Mutating a nanobody against a cell wall hydrolase

An arginine projects from a helix of the target, a cell wall hydrolase, and meets the starting nanobody in two ways: it lies against a methionine in the CDR3 loop and pairs its charge with the neighboring aspartate. All structures and outcomes described here are computed predictions, and none comes from an experiment.

Target sequence: MLDQALLCLATTIYMESAHEPREAQIAVGYVLMRRAEFEHKNVCNEMKRPAQFSWYGLVKPPSVIRQEYKNIAYRVLHRLEVDYSYGATHFHDTTIKKPRSWIGLQPVVKWSNLIFYKQGGSKYARNP

Starting nanobody: QVKLEESGGGSVQAGGSLRLSCAASGHISSISVMGWFRQVPGKEREGVARIMINADATWYADSVRDRFTISQDNAKNTVYLQMNSLKLEDTAIYYCTLESLKGMDSNTTSQVWGQGTQVTVSS

The two are predicted to dock like this:
Amino acid sequence: MLDQALLCLATTIYMESAHEPREAQIAVGYVLMRRAEFEHKNVCNEMKRPAQFSWYGLVKPPSVIRQEYKNIAYRVLHRLEVDYSYGATHFHDTTIKKPRSWIGLQPVVKWSNLIFYKQGGSKYARNP
Amino acid sequence: QVKLEESGGGSVQAGGSLRLSCAASGHISSISVMGWFRQVPGKEREGVARIMINADATWYADSVRDRFTISQDNAKNTVYLQMNSLKLEDTAIYYCTLESLKGMDSNTTSQVWGQGTQVTVSS
Repeated sequence: MLDQALLCLATTIYMESAHEPREAQIAVGYVLMRRAEFEHKNVCNEMKRPAQFSWYGLVKPPSVIRQEYKNIAYRVLHRLEVDYSYGATHFHDTTIKKPRSWIGLQPVVKWSNLIFYKQGGSKYARNP
Repeated sequence: QVKLEESGGGSVQAGGSLRLSCAASGHISSISVMGWFRQVPGKEREGVARIMINADATWYADSVRDRFTISQDNAKNTVYLQMNSLKLEDTAIYYCTLESLKGMDSNTTSQVWGQGTQVTVSS
């Protein structure tokens, strides 16, 4: 029986974090799951939201996703991995600057070429 | 500073083939898309083919599907456009592009353009 949420999650992990270390791949998966509110029925719709993932609509992902990415997706989907995004809701590649629309988001962790962000707690905010 | 160096253009009879190359120099993002646009004089540039660097993901315009193939050599940061079964309508200036994908929730991409190479198809 085909699990569409698993395929969408695996596709996103592959497209956003191929050639990144495993922690980054797991972290990307948790960001998507968090935006889907950890509801499997929401995962594919979140992947397809306009402007959310830059590759979507620009290139067509492979029709067959390698098993290693499906394995990571399975473990993230079922919360069997440490959340290496540490609660992040956003990430970008280190070659770009934090988007202005992300005012209020604080960096949480960097894994190789990806920087992860979440809404900052007010008790840790400081003047620049 | 990423620079794009194109090669492989020229003239060919209809039904023939050409292979374009585009090499990127400098540091490129791990989430980059390279590809080709083309422009016929007097018309807007149109996308031809794209490939995501370090991923098996492509896109083709309907007008070139099954005739053109985009491929990459990851070690050289180079993409190739194999153009087969060329038609008169394929005559254009072909521009290599590189798009550095932005983070989540952004519609903007950063584009780098090559100098363009002429492809001329004659009957």

Residues are numbered sequentially along each chain, not by an antibody scheme. Every mutation is in the binder, and each variant is built on the running best and compared with it.

1. G103V, in CDR3, is predicted to impair binding. The glycine only grazes target S54 and F91, whereas valine reaches target P99 and W102. However, binder D105 and S106 lose their backbone hydrogen bonds to target Q52 and A51, and binder V33 leaves target L58. The branched side chain may gain its contacts by displacing the loop.

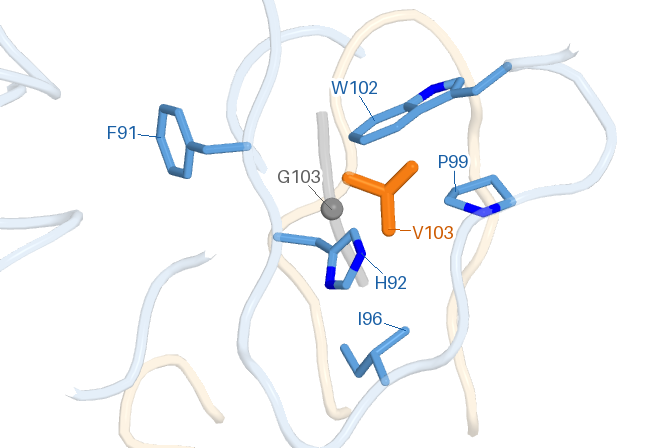
G103V near target F91, P99 and W102, with the old side chain in gray, the new one in orange and target residues in blue. In every panel, a dashed line is a polar contact in that particular model; the text follows the consensus of the predictions, so the two can differ.

2. The CDR2 mutation D56P underperforms in silico. Aspartate rests against target P62 and hydrogen-bonds through its backbone to target Y14, while the proline variant cannot be placed reliably. Proline has no amide hydrogen and restricts the backbone, which may not suit this turn.

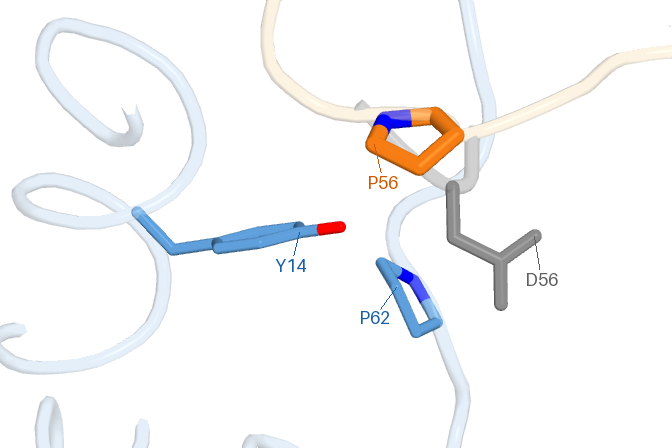
D56P beside target Y14 and P62.

3. D56E leaves predicted binding about the same and is not kept. Glutamate preserves the charge and the backbone bond to target Y14 but gives up the contact with target P62, suggesting that this contact contributes little.

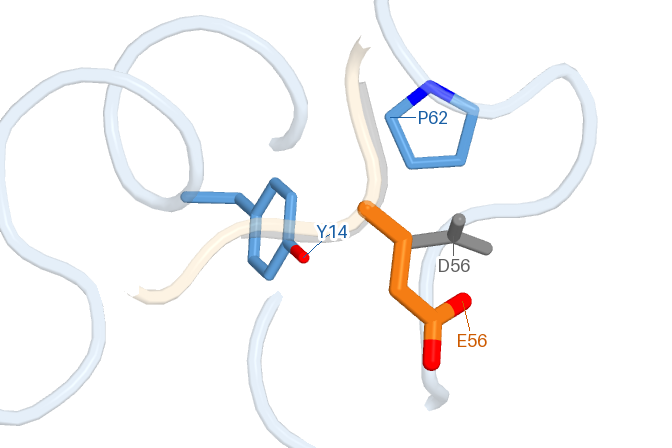
D56E with target Y14 and P62.

4. M104L, in CDR3, is expected to hurt. Methionine occupies a pocket formed by target V31, R35, Q52, F53, H90 and F91, and with leucine no dependable arrangement of the complex emerges. Both side chains are hydrophobic, so the pocket probably selects for shape, favoring a slender, flexible chain.

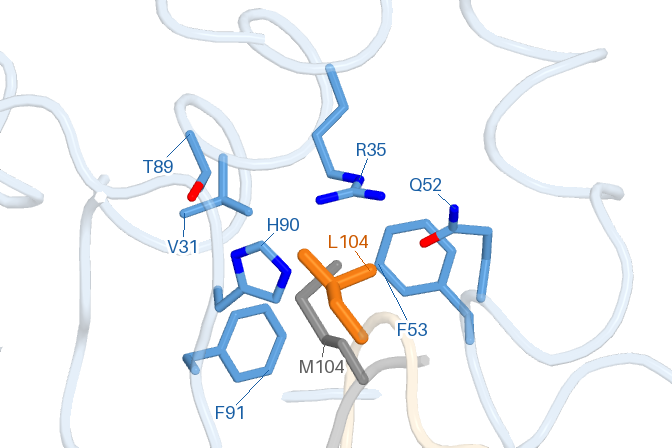
M104L among target V31, R35, Q52, F53, H90 and F91.

5. With A55H in CDR2, the nanobody is predicted to bind better. Alanine touches only target Y14. Histidine retains that contact, extends to target M15 and A18, and hydrogen-bonds to the M15 backbone. Its polar ring seems to cover a surface that a methyl group cannot reach. This variant becomes the running best.

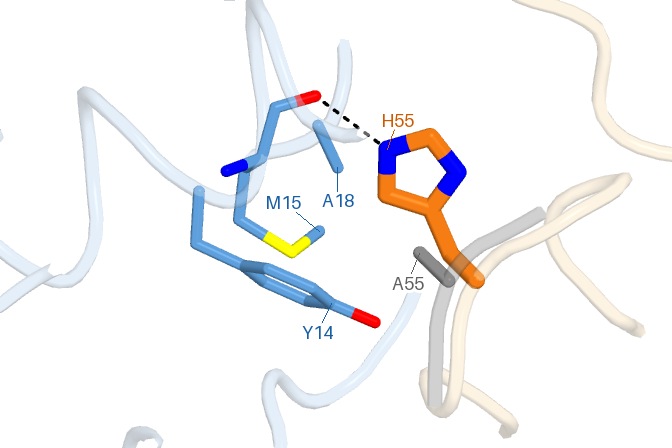
A55H against target Y14, M15 and A18.

6. S106T, in CDR3, makes no appreciable predicted difference. Serine is barely within reach of target A51 in the running best, while threonine forms a backbone hydrogen bond with it and meets target P99. The added contacts bring no evident benefit, and serine stays.

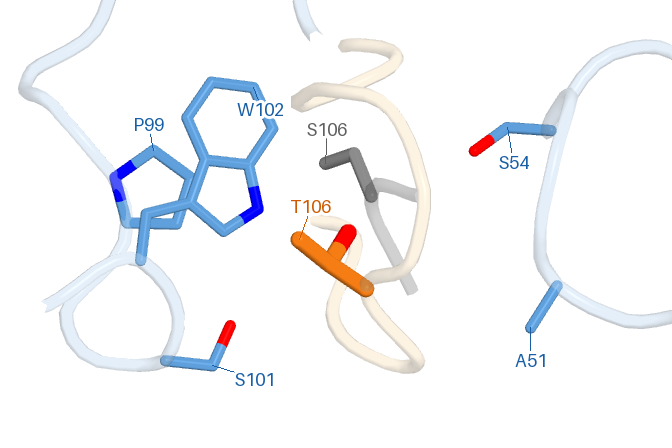
S106T near target A51, P99 and W102.

7. K102V, also in CDR3, performs on a par with the running best in silico. Lysine skims target S54 and I96. Valine settles against I96 and bonds backbone to backbone with target D93, while binder G103 gains hydrogen bonds to target S54 and binder D105 meets target W102. The contacts do not explain why the outcome is flat, and the mutation is not carried forward.

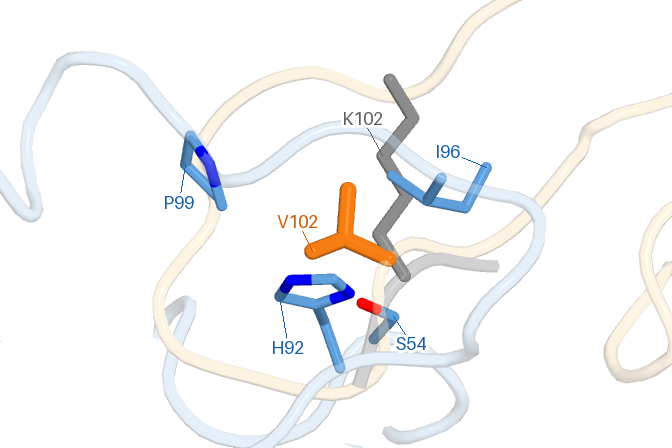
K102V with target S54, H92, I96 and P99.

8. Combining R50T in CDR2 with K102V is predicted to impair binding severely. Binder R50 lies along target L58 and hydrogen-bonds to its backbone, but the double mutant yields no trustworthy model of the complex. Since K102V alone is neutral, R50T is the likely cause, though an effect of the pairing is possible. Threonine is probably too short to replace the arginine's contacts.

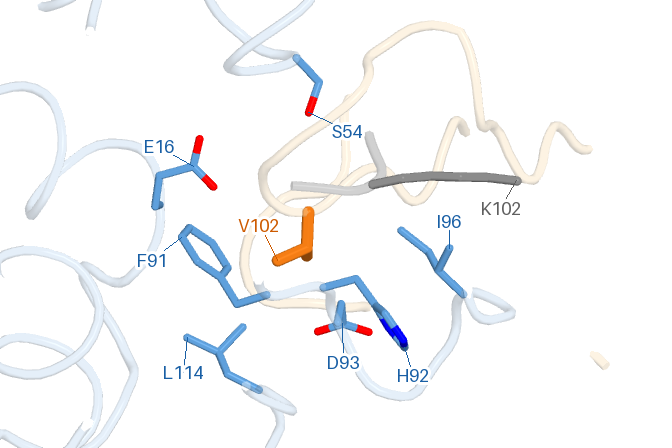
The K102V mutation of this pair, near target S54, H92, D93 and I96.

9. Together, the CDR3 mutations L101F and S106P are expected to reduce affinity. Leucine sits against target S54 and W55, and phenylalanine exchanges W55 for target L58. Proline makes firmer contact with target A51 than serine does. Binder D105 meets target W102 but loses its backbone bond to target Q52. The loop may be shifting unfavorably, but neither mutation can be singled out.

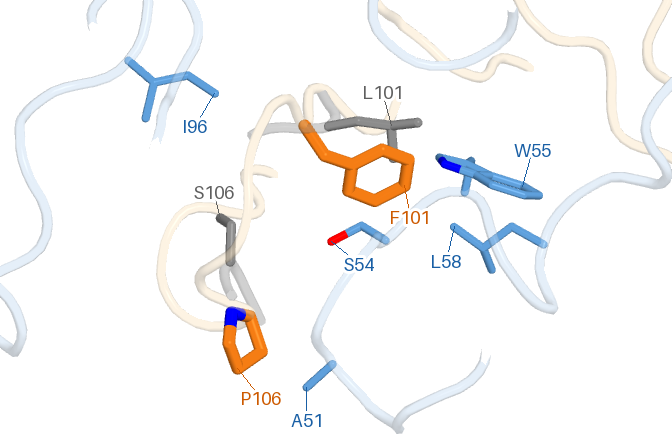
L101F and S106P with target A51, S54, W55 and L58.

10. L101E is expected neither to help nor to hurt. The side chain moves from target S54 and W55 to target H92, D93 and I96, hydrogen-bonding to the D93 backbone while approaching that residue's negative charge. Binder M52 picks up target W55, and binder D105 loses its backbone bond to target Q52. Gains and penalties plausibly cancel, and leucine is retained.

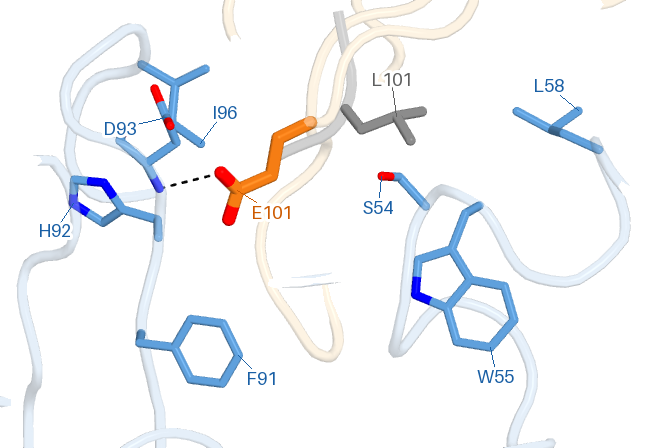
L101E among target S54, W55, H92, D93 and I96.

11. The CDR3 variant D105I is predicted to bind worse. Aspartate forms a salt bridge with target R35, a hydrogen bond to target H90 and a backbone bond with target Q52. Isoleucine makes none of these and leans on target P99 and W102 instead. A bulky, branched side chain may fit this part of the loop poorly, with too little new packing to offset the lost polar contacts.

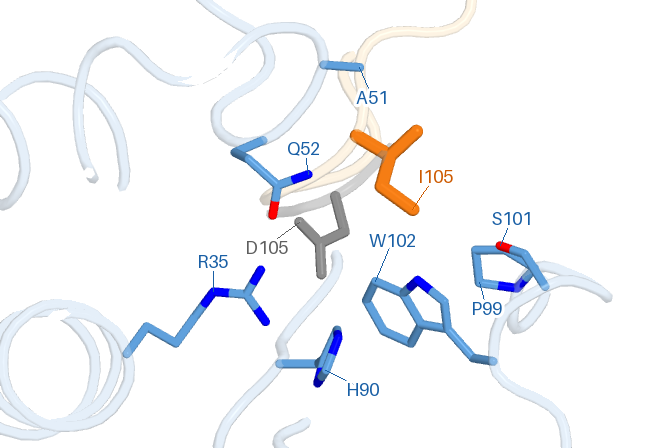
D105I near target R35, Q52, H90, P99 and W102.

12. M104W underperforms the running best in silico. Tryptophan keeps the methionine's pocket contacts and adds target H90 and a hydrogen bond to target Q52, while binder K102 gains a backbone bond to target S54. Yet binder D105 loses its salt bridge to target R35, and binder V33 parts from target L58. The large ring may fit only by disturbing the surrounding interface.

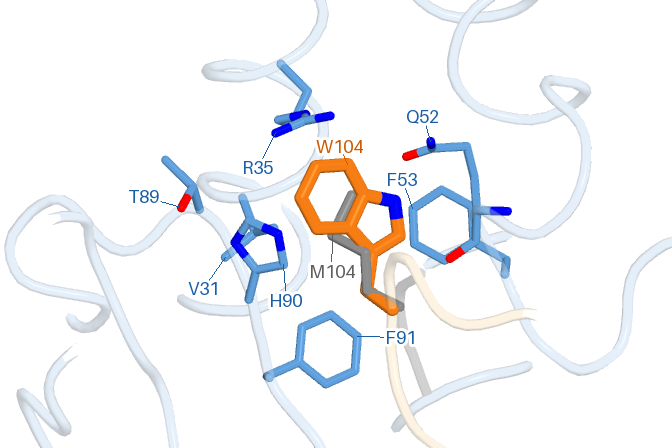
M104W among target V31, R35, Q52, F53, H90 and F91.

13. In CDR1, I31R is expected to enhance affinity. Isoleucine scarcely reaches the target's acidic E16 and D93. Arginine forms salt bridges with both, hydrogen-bonds to the E16 backbone and lies against D93 and target L114. A long, positive side chain appears to suit this patch well enough to outweigh the loss of the bond between binder H55 and target M15. I31R joins A55H in the running best.

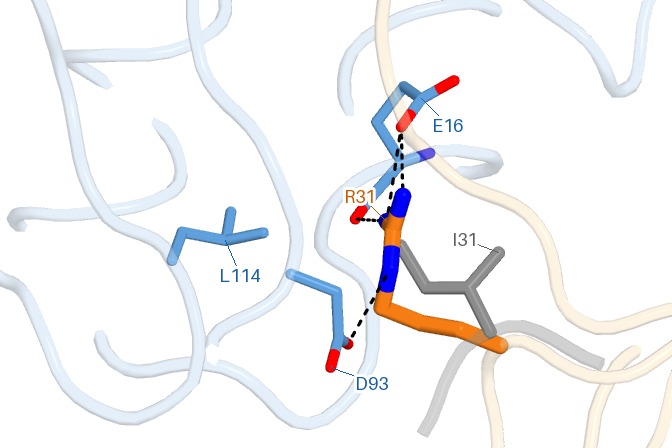
I31R with target E16, D93 and L114.

14. G103P and D105G, made together in CDR3, are predicted to improve binding greatly. Binder G103 has only glancing contacts, whereas proline nestles among target H92, I96, P99 and W102. Binder D105 touches just target W102 in the running best, with no salt bridge to give up, and the glycine replacing it bonds backbone to backbone with target A51. Binder M104 gains a backbone bond to target W102, and binder H55 recovers its bond to target M15. Binder K102 moves from target I96 to S54, which binder L101 releases. Proline may brace the loop while glycine lets it turn, but their separate contributions are unknown. Both are carried forward.

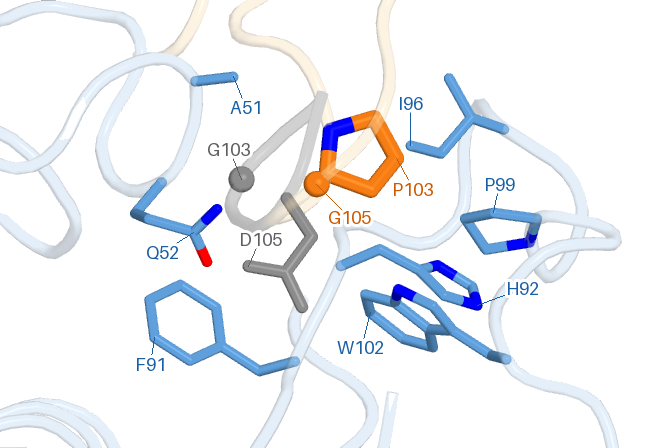
G103P and D105G with target A51, H92, I96, P99 and W102.

15. Back in CDR2, D56L has essentially no effect on predicted affinity and is set aside. Leucine only brushes target Y14, K60 and P62. The backbone bond to target Y14 passes from binder position 56 to H55, which may compensate, and binder S106 gains contact with target P99.

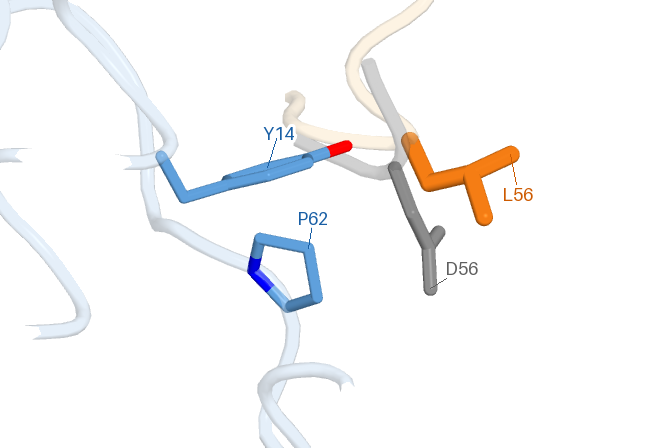
D56L next to target Y14 and P62.

16. D56Y is predicted to bind about as well as the running best, so aspartate remains. Tyrosine also makes only marginal contact with target Y14, K60 and P62. Binder H55 again takes over the bond to Y14, while binder E99 loses touch with target L58. The side chain at position 56 seems to matter little, provided the backbone is not constrained.

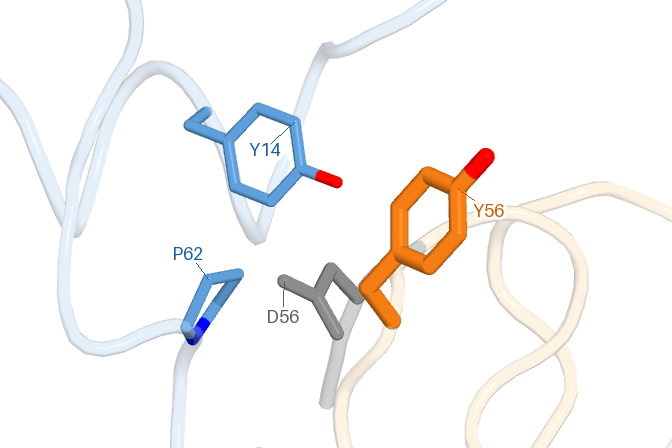
D56Y alongside target Y14 and P62.

17. V33Q, in CDR1, is expected to reduce affinity sharply. Valine makes hydrophobic contact with target L58 and V59, and the glutamine variant has no reliable placement to inspect. A longer, polar side chain is probably a poor match for this close, nonpolar surface.

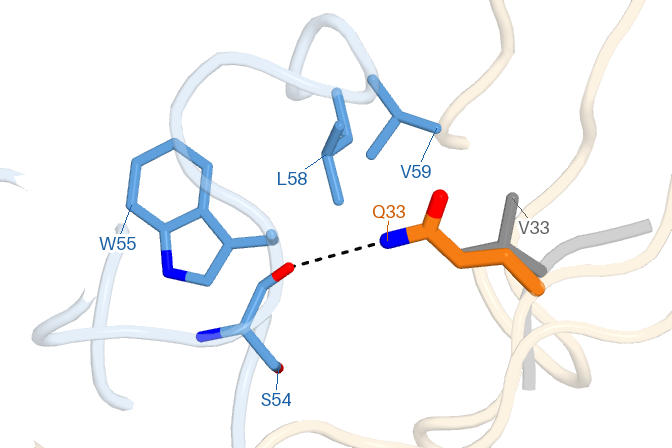
V33Q near target S54, W55, L58 and V59.

The best design overall carries I31R, A55H, G103P and D105G. It is predicted to bind far better than the starting nanobody, and its interface is modelled with confidence.

Final nanobody: QVKLEESGGGSVQAGGSLRLSCAASGHISSRSVMGWFRQVPGKEREGVARIMINHDATWYADSVRDRFTISQDNAKNTVYLQMNSLKLEDTAIYYCTLESLKPMGSNTTSQVWGQGTQVTVSS

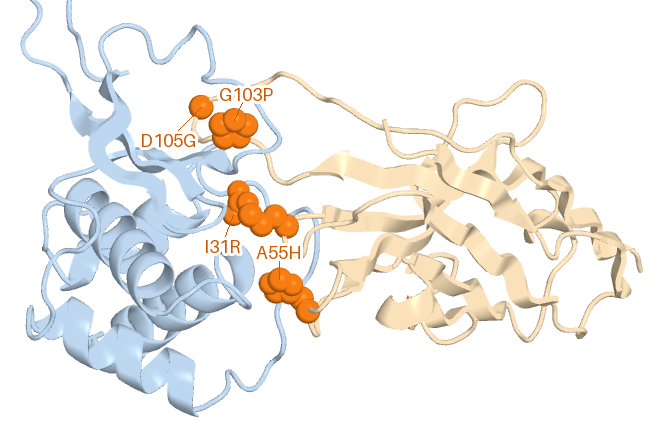
The whole final complex, with the target in pale blue, the binder in pale orange and the side chains that differ from the start as orange spheres.

Against this target, the predictions favor a binder that engages with all three CDR loops. In CDR1, they favor a long, positive side chain at position 31 for target E16 and D93, and a small hydrophobic one at 33 for target L58 and V59. In CDR2, histidine at 55 suits target Y14, M15 and A18, and arginine at 50 appears important for holding target L58. In CDR3, methionine at 104 is preferred in the pocket around target F53 and F91. It does best flanked by proline at 103 and glycine at 105, which are supported only as a pair.

The predictions argue against glutamine at binder position 33, proline at 56, leucine or tryptophan at 104, valine at 103, isoleucine at 105, the combination of L101F and S106P, and probably a short replacement for R50. Other mutations tried at 56, and the single mutations at 101, 102 and 106, are tolerated without predicted gain. Extra contacts alone are a poor guide, so each new side chain is best judged along with what the rest of the modelled interface gains or loses.